Researcher: The target is a DUF4406 domain-containing protein from Treponema, possibly just one domain of it.

Target sequence: MTIYISGKITDDKNYKEKFAKAKAKLLAQNHNVISPVDVGEYSFLTYEQFMHIDFALIDCVDAIFMLKDWQQSKGARRELQYAADFQKEIIYEDEATRESNFPIIYGHPVKKGL

Starting minibinder: MSEKKKKLKKQIKEAEKAFKESIKEDAEYVKELAKKNKGDAEFAKKLTERDKEHNKYRLEQAKENLEKGNLELAEAYLKNLVLNLK

Computed backbone of the complex, before any changes:
């Protein structure tokens, strides 16, 4: 599968290592991996521009991989909801963080195109 | 009424207040952003509209499940609200 990694970046000094470890694990399982950390080399982009790019990357994947800290990140929560709305497979690093057995059903469809 | 049900009822009221405030805060954020970058403001408007629709739905579901006694599910809907902006 092609998999997008989602998790907390802001206020996490170790975010690069965290995303790199998750990427390595998924690559070892013979997946293709898209990490938003790689986009971070365009440091001149605004938050809205990063989120727009991240949604476009999610459009291109089969699944989203939620790091165990995703609930602490508004961006990651937005990305999870976007992935659910567009029927991507949702994989949790920590299954205990899964919304009460209804991860895809909680996605209330919104107007297609964002 | 159980202690968990009483706690969740209070949490839902707090979340409703926070949701109404988030609508005002998001509208102001988009308005201020439009002074700097019209494209970013347009995308931020779409982002905040998505948040609003999903938060509204999740609050409705939390209230309905609390009334039905589905306390775990009501709590799950509350935990997944998108109310805090960076």
């Amino acid at each position: 599968m092609t998999i997008y990694i989602s998790g907390k970046i802001t206020d996490d000094k170790n975010y690069k290592e965290k995303f790199a470890k998750a990427k390595a694990k998924l690559l070892a399982q013979n997946h293709n991996v898209i990490s938003p950390v790689d986009v971070g080399e365009y440091s001149f982009l605004t938050y809205e521009q990063f989120m727009h790019i991240d949604f476009a990357l999610i459009d291109c994947v089969d699944a989203i991989f939620m790091l165990k800290d995703w609930q602490q990140s508004k961006g990651a929560r937005r990305e999870l909801q976007y992935a659910a709305d567009f029927q991507k497979e949702i994989i949790y690093e920590d299954e205990a963080t899964r919304e009460s057995n209804f991860p895809i059903i909680y996605g209330h469809p919104v107007k297609k195109g964002l | 009424m159980s202690e968990k049900k009483k706690k969740l009822k209070k949490q839902i009221k707090e979340a409703e207040k926070a949701f109404k405030e988030s609508i005002k805060e998001d509208a102001e954020y988009v308005k201020e952003l439009a002074k700097k970058n019209k494209g970013d403001a347009e995308f931020a408007k779409k982002l905040t509209e998505r948040d609003k629709e999903h938060n509204k739905y999740r609050l409705e579901q939390a209230k309905e499940n609390l009334e039905k006694g589905n306390l775990e599910l009501a709590e799950a809907y509350l935990k997944n609200l998108v109310l805090n902006l960076k």

Modeller: All structures here, and all verdicts on whether binding rises, falls or holds, are computed rather than measured.

Researcher: The first round mutates the binder with Y29→R + N84→W. Y29 hydrogen-bonds to target E48, while loop residue N84 has no regular partner. Is binding up, down or flat?

Modeller: Predicted far down, with no reliable bound arrangement. Arginine might seem to suit a glutamate, but losing the ring or crowding the loop could outweigh that.

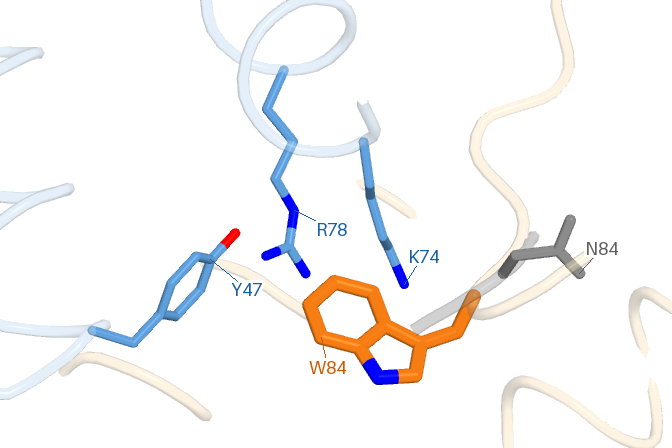
N84→W overlaid on the earlier pose near target Y47, K74 and R78, with the old side chain gray, the new orange and target residues blue. The close-ups each come from a single predicted structure, whose polar contacts are dashed; the text counts only contacts that most of the models share.

Researcher: In helix 2, H54 hydrogen-bonds to target D85 and the H108 backbone. Loop residue L81 bonds to target R77 through its backbone. Tell me if H54→R + L81→F compromises binding.

Modeller: Yes, severely, in the prediction. No convincing complex forms. Arginine may be too long for the histidine's niche, though phenylalanine could also be responsible.

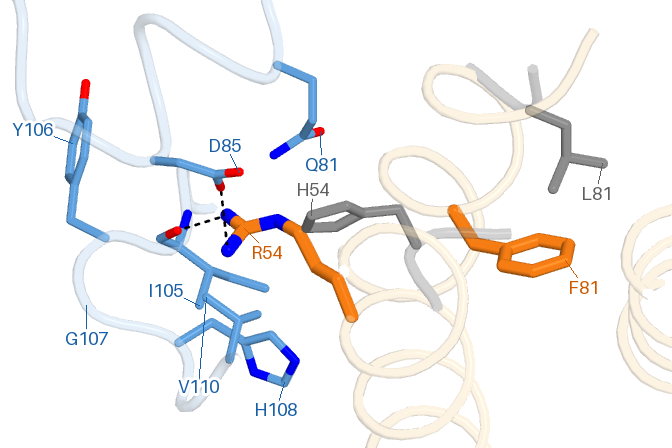
H54→R + L81→F, with target Q81, D85, H108 and V110.

Researcher: Helix 2's D40 hydrogen-bonds to target T46 and Q49, and A44 rests against target E48. Suppose we introduce D40→P + A44→V. What happens?

Modeller: Binding would probably weaken sharply, and the binder's placement becomes uncertain. Proline cannot make those side-chain bonds, and branched valine suits helices less than alanine.

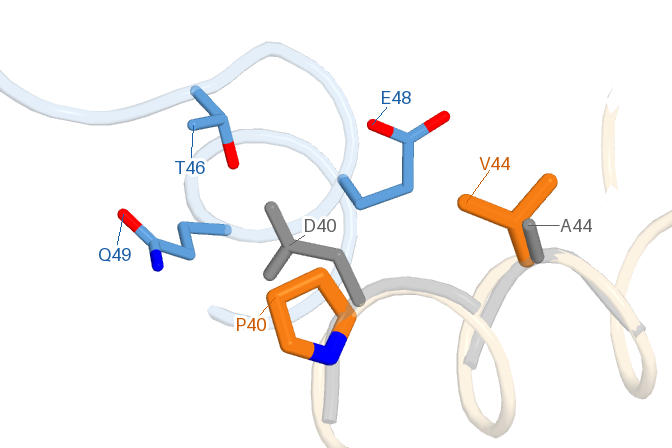
D40→P + A44→V overlaid on the earlier pose beside target T46, E48 and Q49.

Researcher: E21, in helix 1, has no lasting target contact. Helix 2's R50 touches target Y82, V110 and L114 and salt-bridges D85. Is E21→K + R50→W an improvement?

Modeller: Yes, a predicted improvement, and the new baseline. W50 lies against target R78, Q81, Y82 and L114 and hydrogen-bonds to D85. The binder's tail also gains backbone bonds to target K74 and Y47. Tryptophan plausibly fills this partly greasy site while still offering a donor. K21 stays out of contact, but its contribution isn't separated.

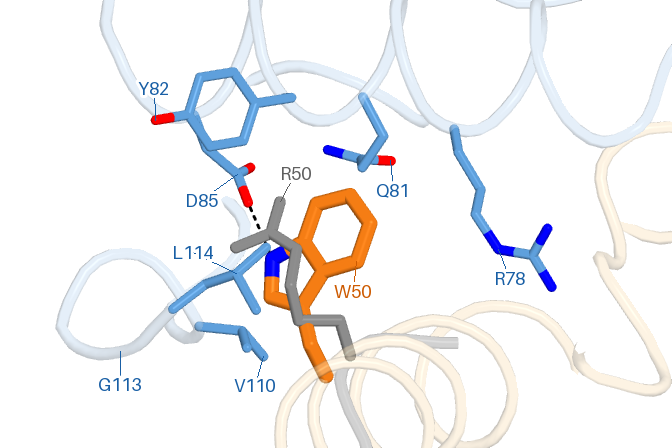
R50→W among target R78, Q81, Y82, D85 and L114.

Researcher: Besides its bonds, D40 sits near the like-charged target E48. Helix 3's A76 grazes target S100. Up, down or flat after D40→N + A76→F?

Modeller: Down, by prediction. N40 bonds to E48 instead of T46 and Q49, and F76 meets target S100, F102, I104 and Y106. Removing repulsion and adding surface apparently don't repay the lost bonds.

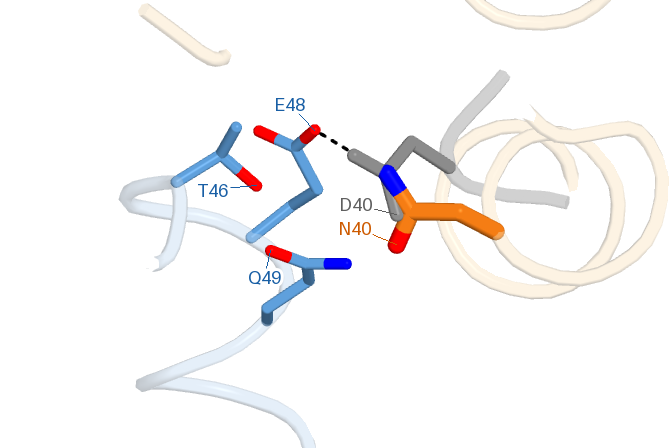
D40→N beside target T46, E48 and Q49.

Researcher: Helix 2's F43 covers target E48, M51, H52 and F55, and L81 has its backbone bond. Does F43→K + L81→M compromise binding?

Modeller: No, it is predicted to strengthen it, so both mutations join the baseline. K43 touches only E48 and H52, M81 keeps the bond, and binder H54 and Y57 reach target I105. Lysine may complement E48's charge, but the contacts don't clearly explain the gain.

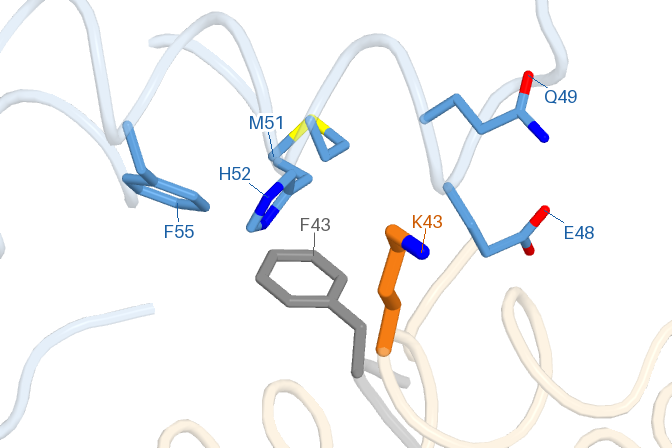
F43→K facing target E48, M51, H52 and F55.

Researcher: Helix 2's K46 skims target L114, and helix 3's L73 skims target P103. What would K46→E + L73→I do?

Modeller: Binding would likely fall a long way. Both new residues make only marginal contact, the binder shifts, and its D40 and W50 lose their bonds to target Q49 and D85. L114 ends the target sequence, so its carboxylate might repel glutamate.

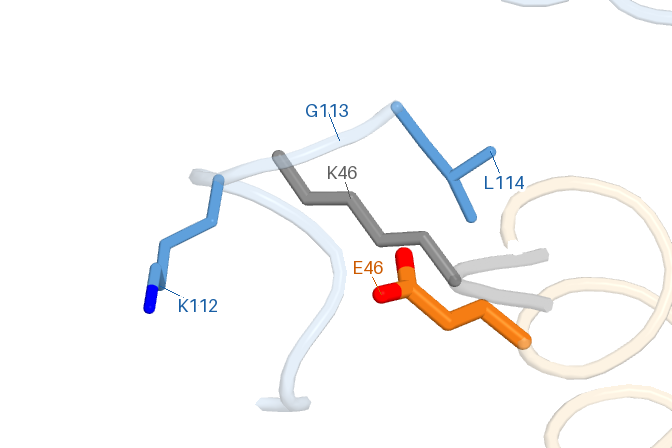
K46→E near target K112, G113 and L114.

Researcher: Helix 2's Y57 contacts target I105 and H108. Helix 3's N80 touches target P103 and makes a backbone bond to R77. Does Y57→F + N80→Q beat the baseline?

Modeller: No, it's a large predicted step backward. F57 meets target G107 and H108, Q80 bonds to the target's F102 backbone, and W50 loses its D85 bond. Even conservative swaps may disturb a close fit.

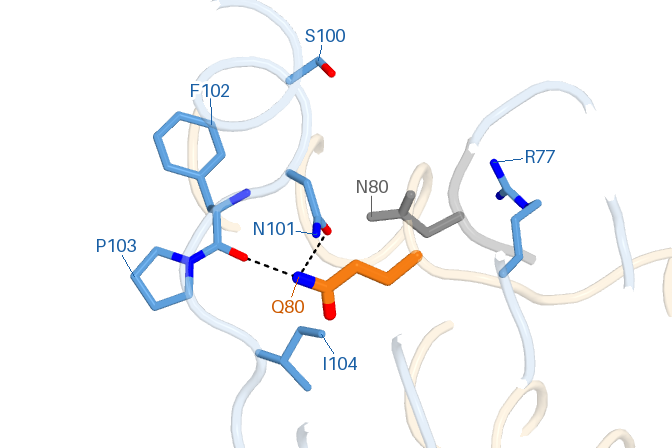
N80→Q near target R77, F102 and P103.

Researcher: Loop residue N37 brushes target Q49. H54 now lies against target Q81 and I105 and bonds to D85. Up, down or flat with N37→T + H54→N?

Modeller: Computed binding is far down, and the binder moves. T37 has no regular contact, while N54 hardly reaches Q81 and I105 and lacks the D85 bond. Asparagine is probably too small to replace the ring.

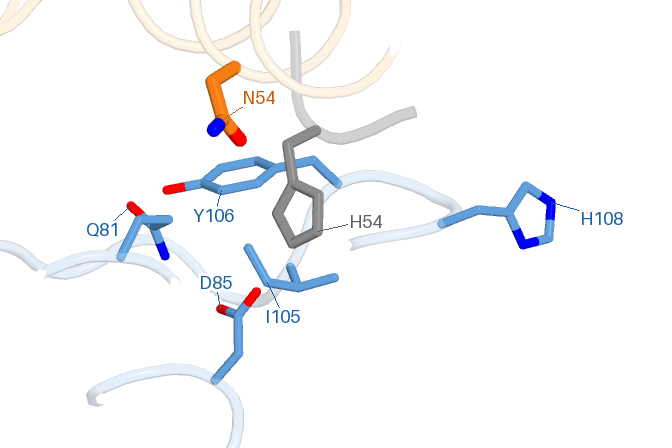
H54→N near target Q81, D85 and I105.

Researcher: Helix 2's L47 nestles against target M51, F55 and R78, while K46 skims L114. Tell me whether K46→E + L47→A hurts binding.

Modeller: Yes, badly, according to the model, which finds no dependable pose. Alanine presumably leaves a hydrophobic gap, although E46 also featured in an earlier large drop.

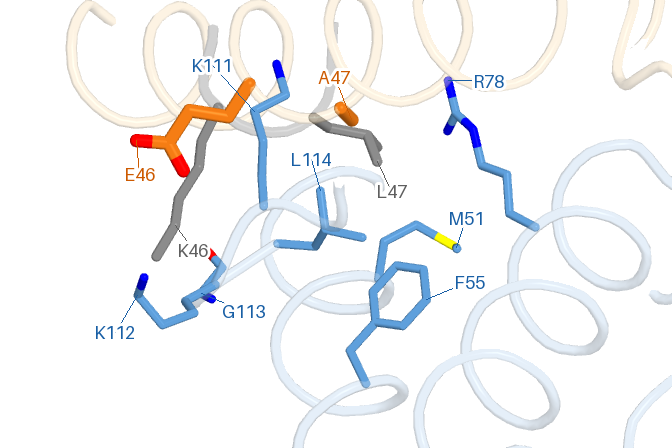
K46→E + L47→A, with target M51, F55, R78 and L114.

Researcher: A44 lightly touches target E48, and A76 now sits against target P103. Suppose we make A44→N + A76→Y?

Modeller: Expect much weaker binding, with no settled complex. These positions may have little spare room, which would fit the earlier variants carrying V44 or F76.

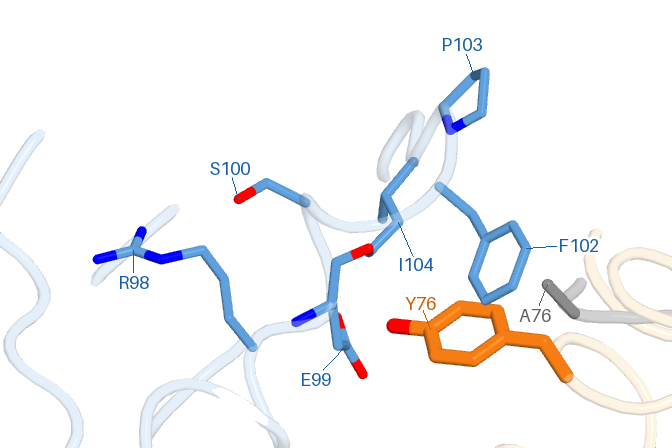
A76→Y near target S100, F102, P103 and I104.

Researcher: K43 touches target E48 and H52, and K46 still just reaches L114. Is K43→F + K46→R an improvement?

Modeller: Yes, predicted binding improves, and this becomes the baseline. F43 regains target M51 and F55, and R46 hydrogen-bonds to the L114 backbone, probably thanks to arginine's reach and multiple donors. Both introducing and removing K43 accompanied gains, so the partner mutations may matter more.

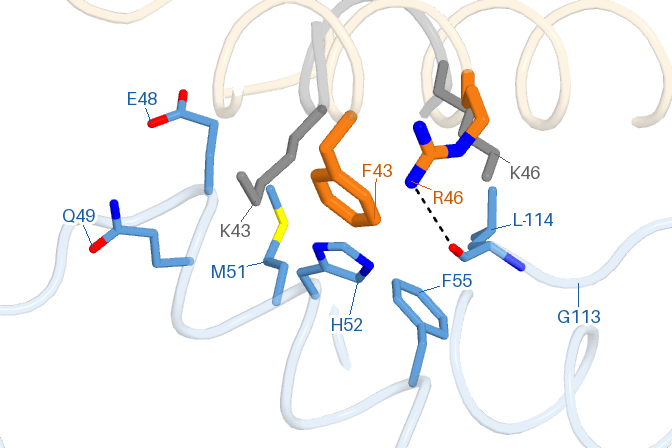
K43→F + K46→R, with target M51, H52, F55 and L114.

Researcher: Helix 2's N55 has no regular partner, and M81 now only grazes target R77. Up, down or flat after N55→H + M81→L?

Modeller: Flat, as modelled, so the baseline stands. Neither new residue holds a target contact, which suggests some tolerance here and leaves methionine's earlier contribution uncertain.

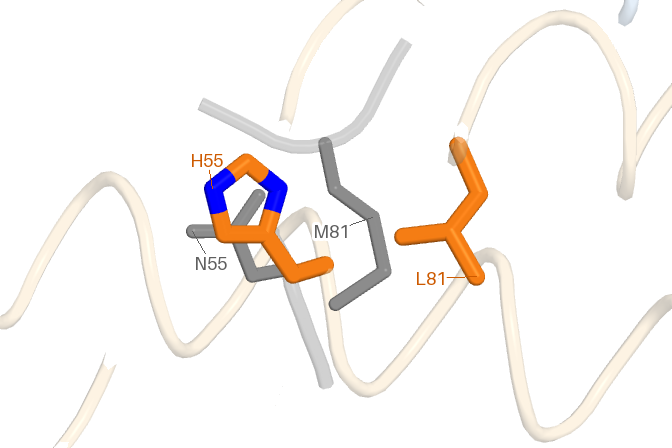
N55→H + M81→L, with no target residue near enough to draw.

Researcher: L47 meets target M51, F55 and R78, and helix 2's D51 salt-bridges that arginine. Does L47→G + D51→W compromise binding?

Modeller: Yes, heavily, in the prediction, and no credible docking emerges. Glycine removes a hydrophobic side chain and may loosen the helix, while tryptophan replaces a charge pair with bulk.

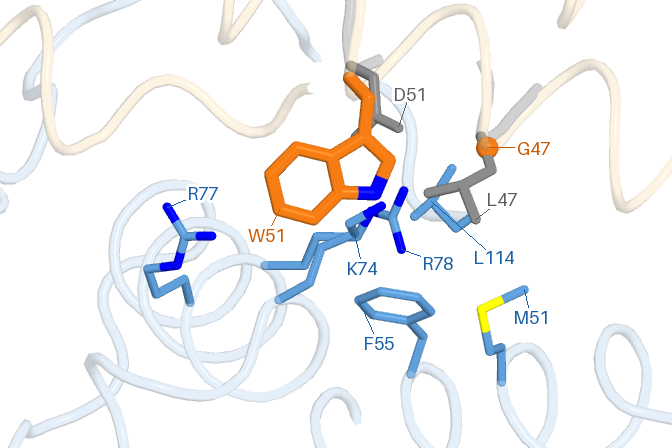
L47→G + D51→W overlaid on the earlier pose near target M51, F55 and R78.

Researcher: W50 spans target R78, Q81, Y82, V110 and L114, and both it and H54 bond to D85. What would W50→V + H54→R do?

Modeller: Binding would probably drop steeply. V50 scarcely reaches L114, while R54 touches Q81 and salt-bridges D85 but leaves I105. The charge pair apparently cannot make up for the rings' broad contact.

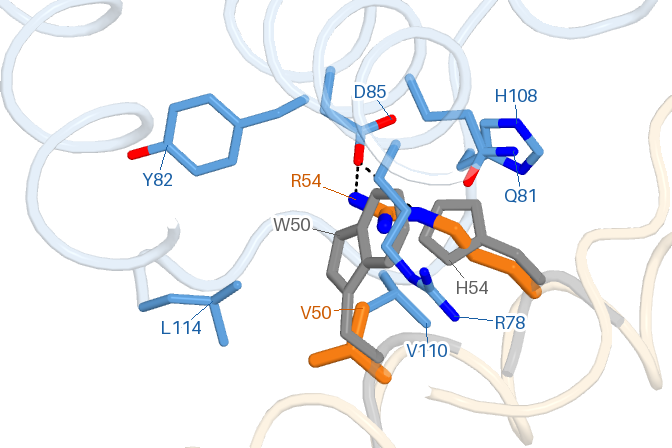
W50→V + H54→R, with target Q81, Y82, D85 and L114.

Researcher: R46 bonds to the target's L114 backbone. N80 now touches target F102 and bonds to the P103 backbone. Is R46→P + N80→I better than the baseline?

Modeller: No, it's predicted to be much worse. P46 only brushes L114, and I80 rests on target N101 and F102. Neither side chain can hydrogen-bond, and proline may distort helix 2.

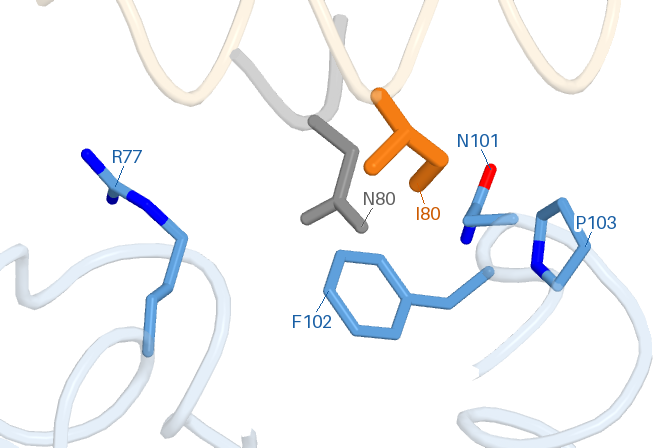
N80→I near target N101, F102 and P103.

Researcher: Helix 1's Y29 leans on and bonds to target E48, and D40 bonds to T46 and Q49. Up, down or flat after Y29→N + D40→S?

Modeller: Far down, in the model. N29 keeps the E48 bond without the ring's packing, and S40 bonds only to T46. Binder H54, Y57 and R58 also lose target I105. Shorter side chains may hold this edge too loosely.

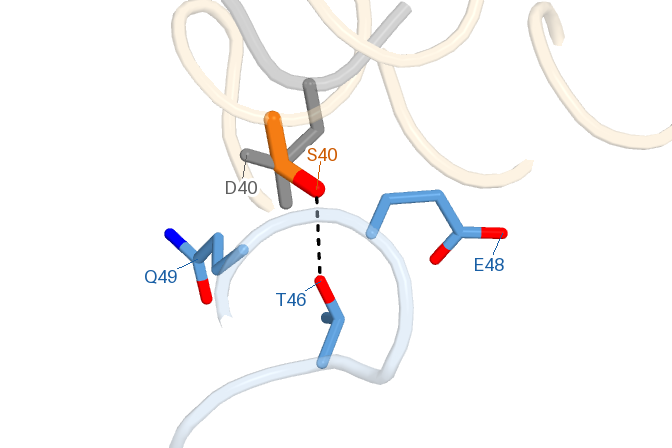
D40→S beside target T46, E48 and Q49.

Researcher: Which design comes out best overall?

Modeller: The round 12 baseline, carrying E21→K + K46→R + R50→W + L81→M. Its predicted binding is far better than the start's, and its interface is modelled with confidence.

Final sequence: MSEKKKKLKKQIKEAEKAFKKSIKEDAEYVKELAKKNKGDAEFAKRLTEWDKEHNKYRLEQAKENLEKGNLELAEAYLKNMVLNLK

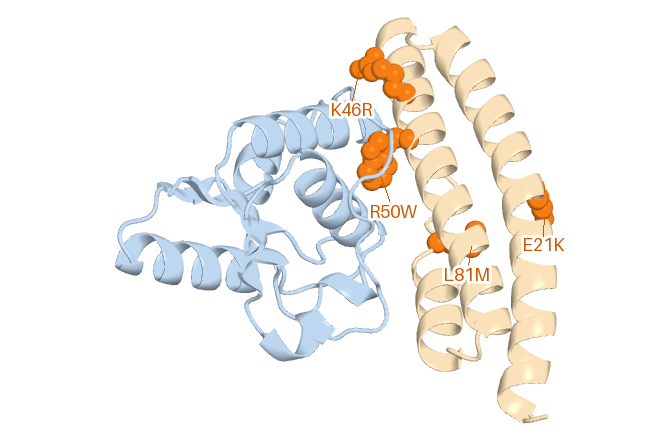
The final complex, with the target pale blue, the binder pale orange and changed side chains as orange spheres.

Researcher: What does this target want from a binder?

Modeller: The predictions favor an interface carried by helix 2. That means tryptophan at 50 and histidine at 54, rings that also bond to target D85, and leucine at 47 against target M51 and F55. Phenylalanine at 43 covers the same patch, though lysine is tolerated. They also favor aspartate at 40 for target T46 and Q49, aspartate at 51 for target R78, and arginine at 46 for the target's terminal backbone. At the edges, Y29 holds target E48 and N80 holds the target's P103 backbone.

They disfavor shrinking 47 or 50, replacing H54, glutamate at 46, proline in helix 2, and enlarging A44 or A76. Since every mutation came paired, each of these preferences remains an inference.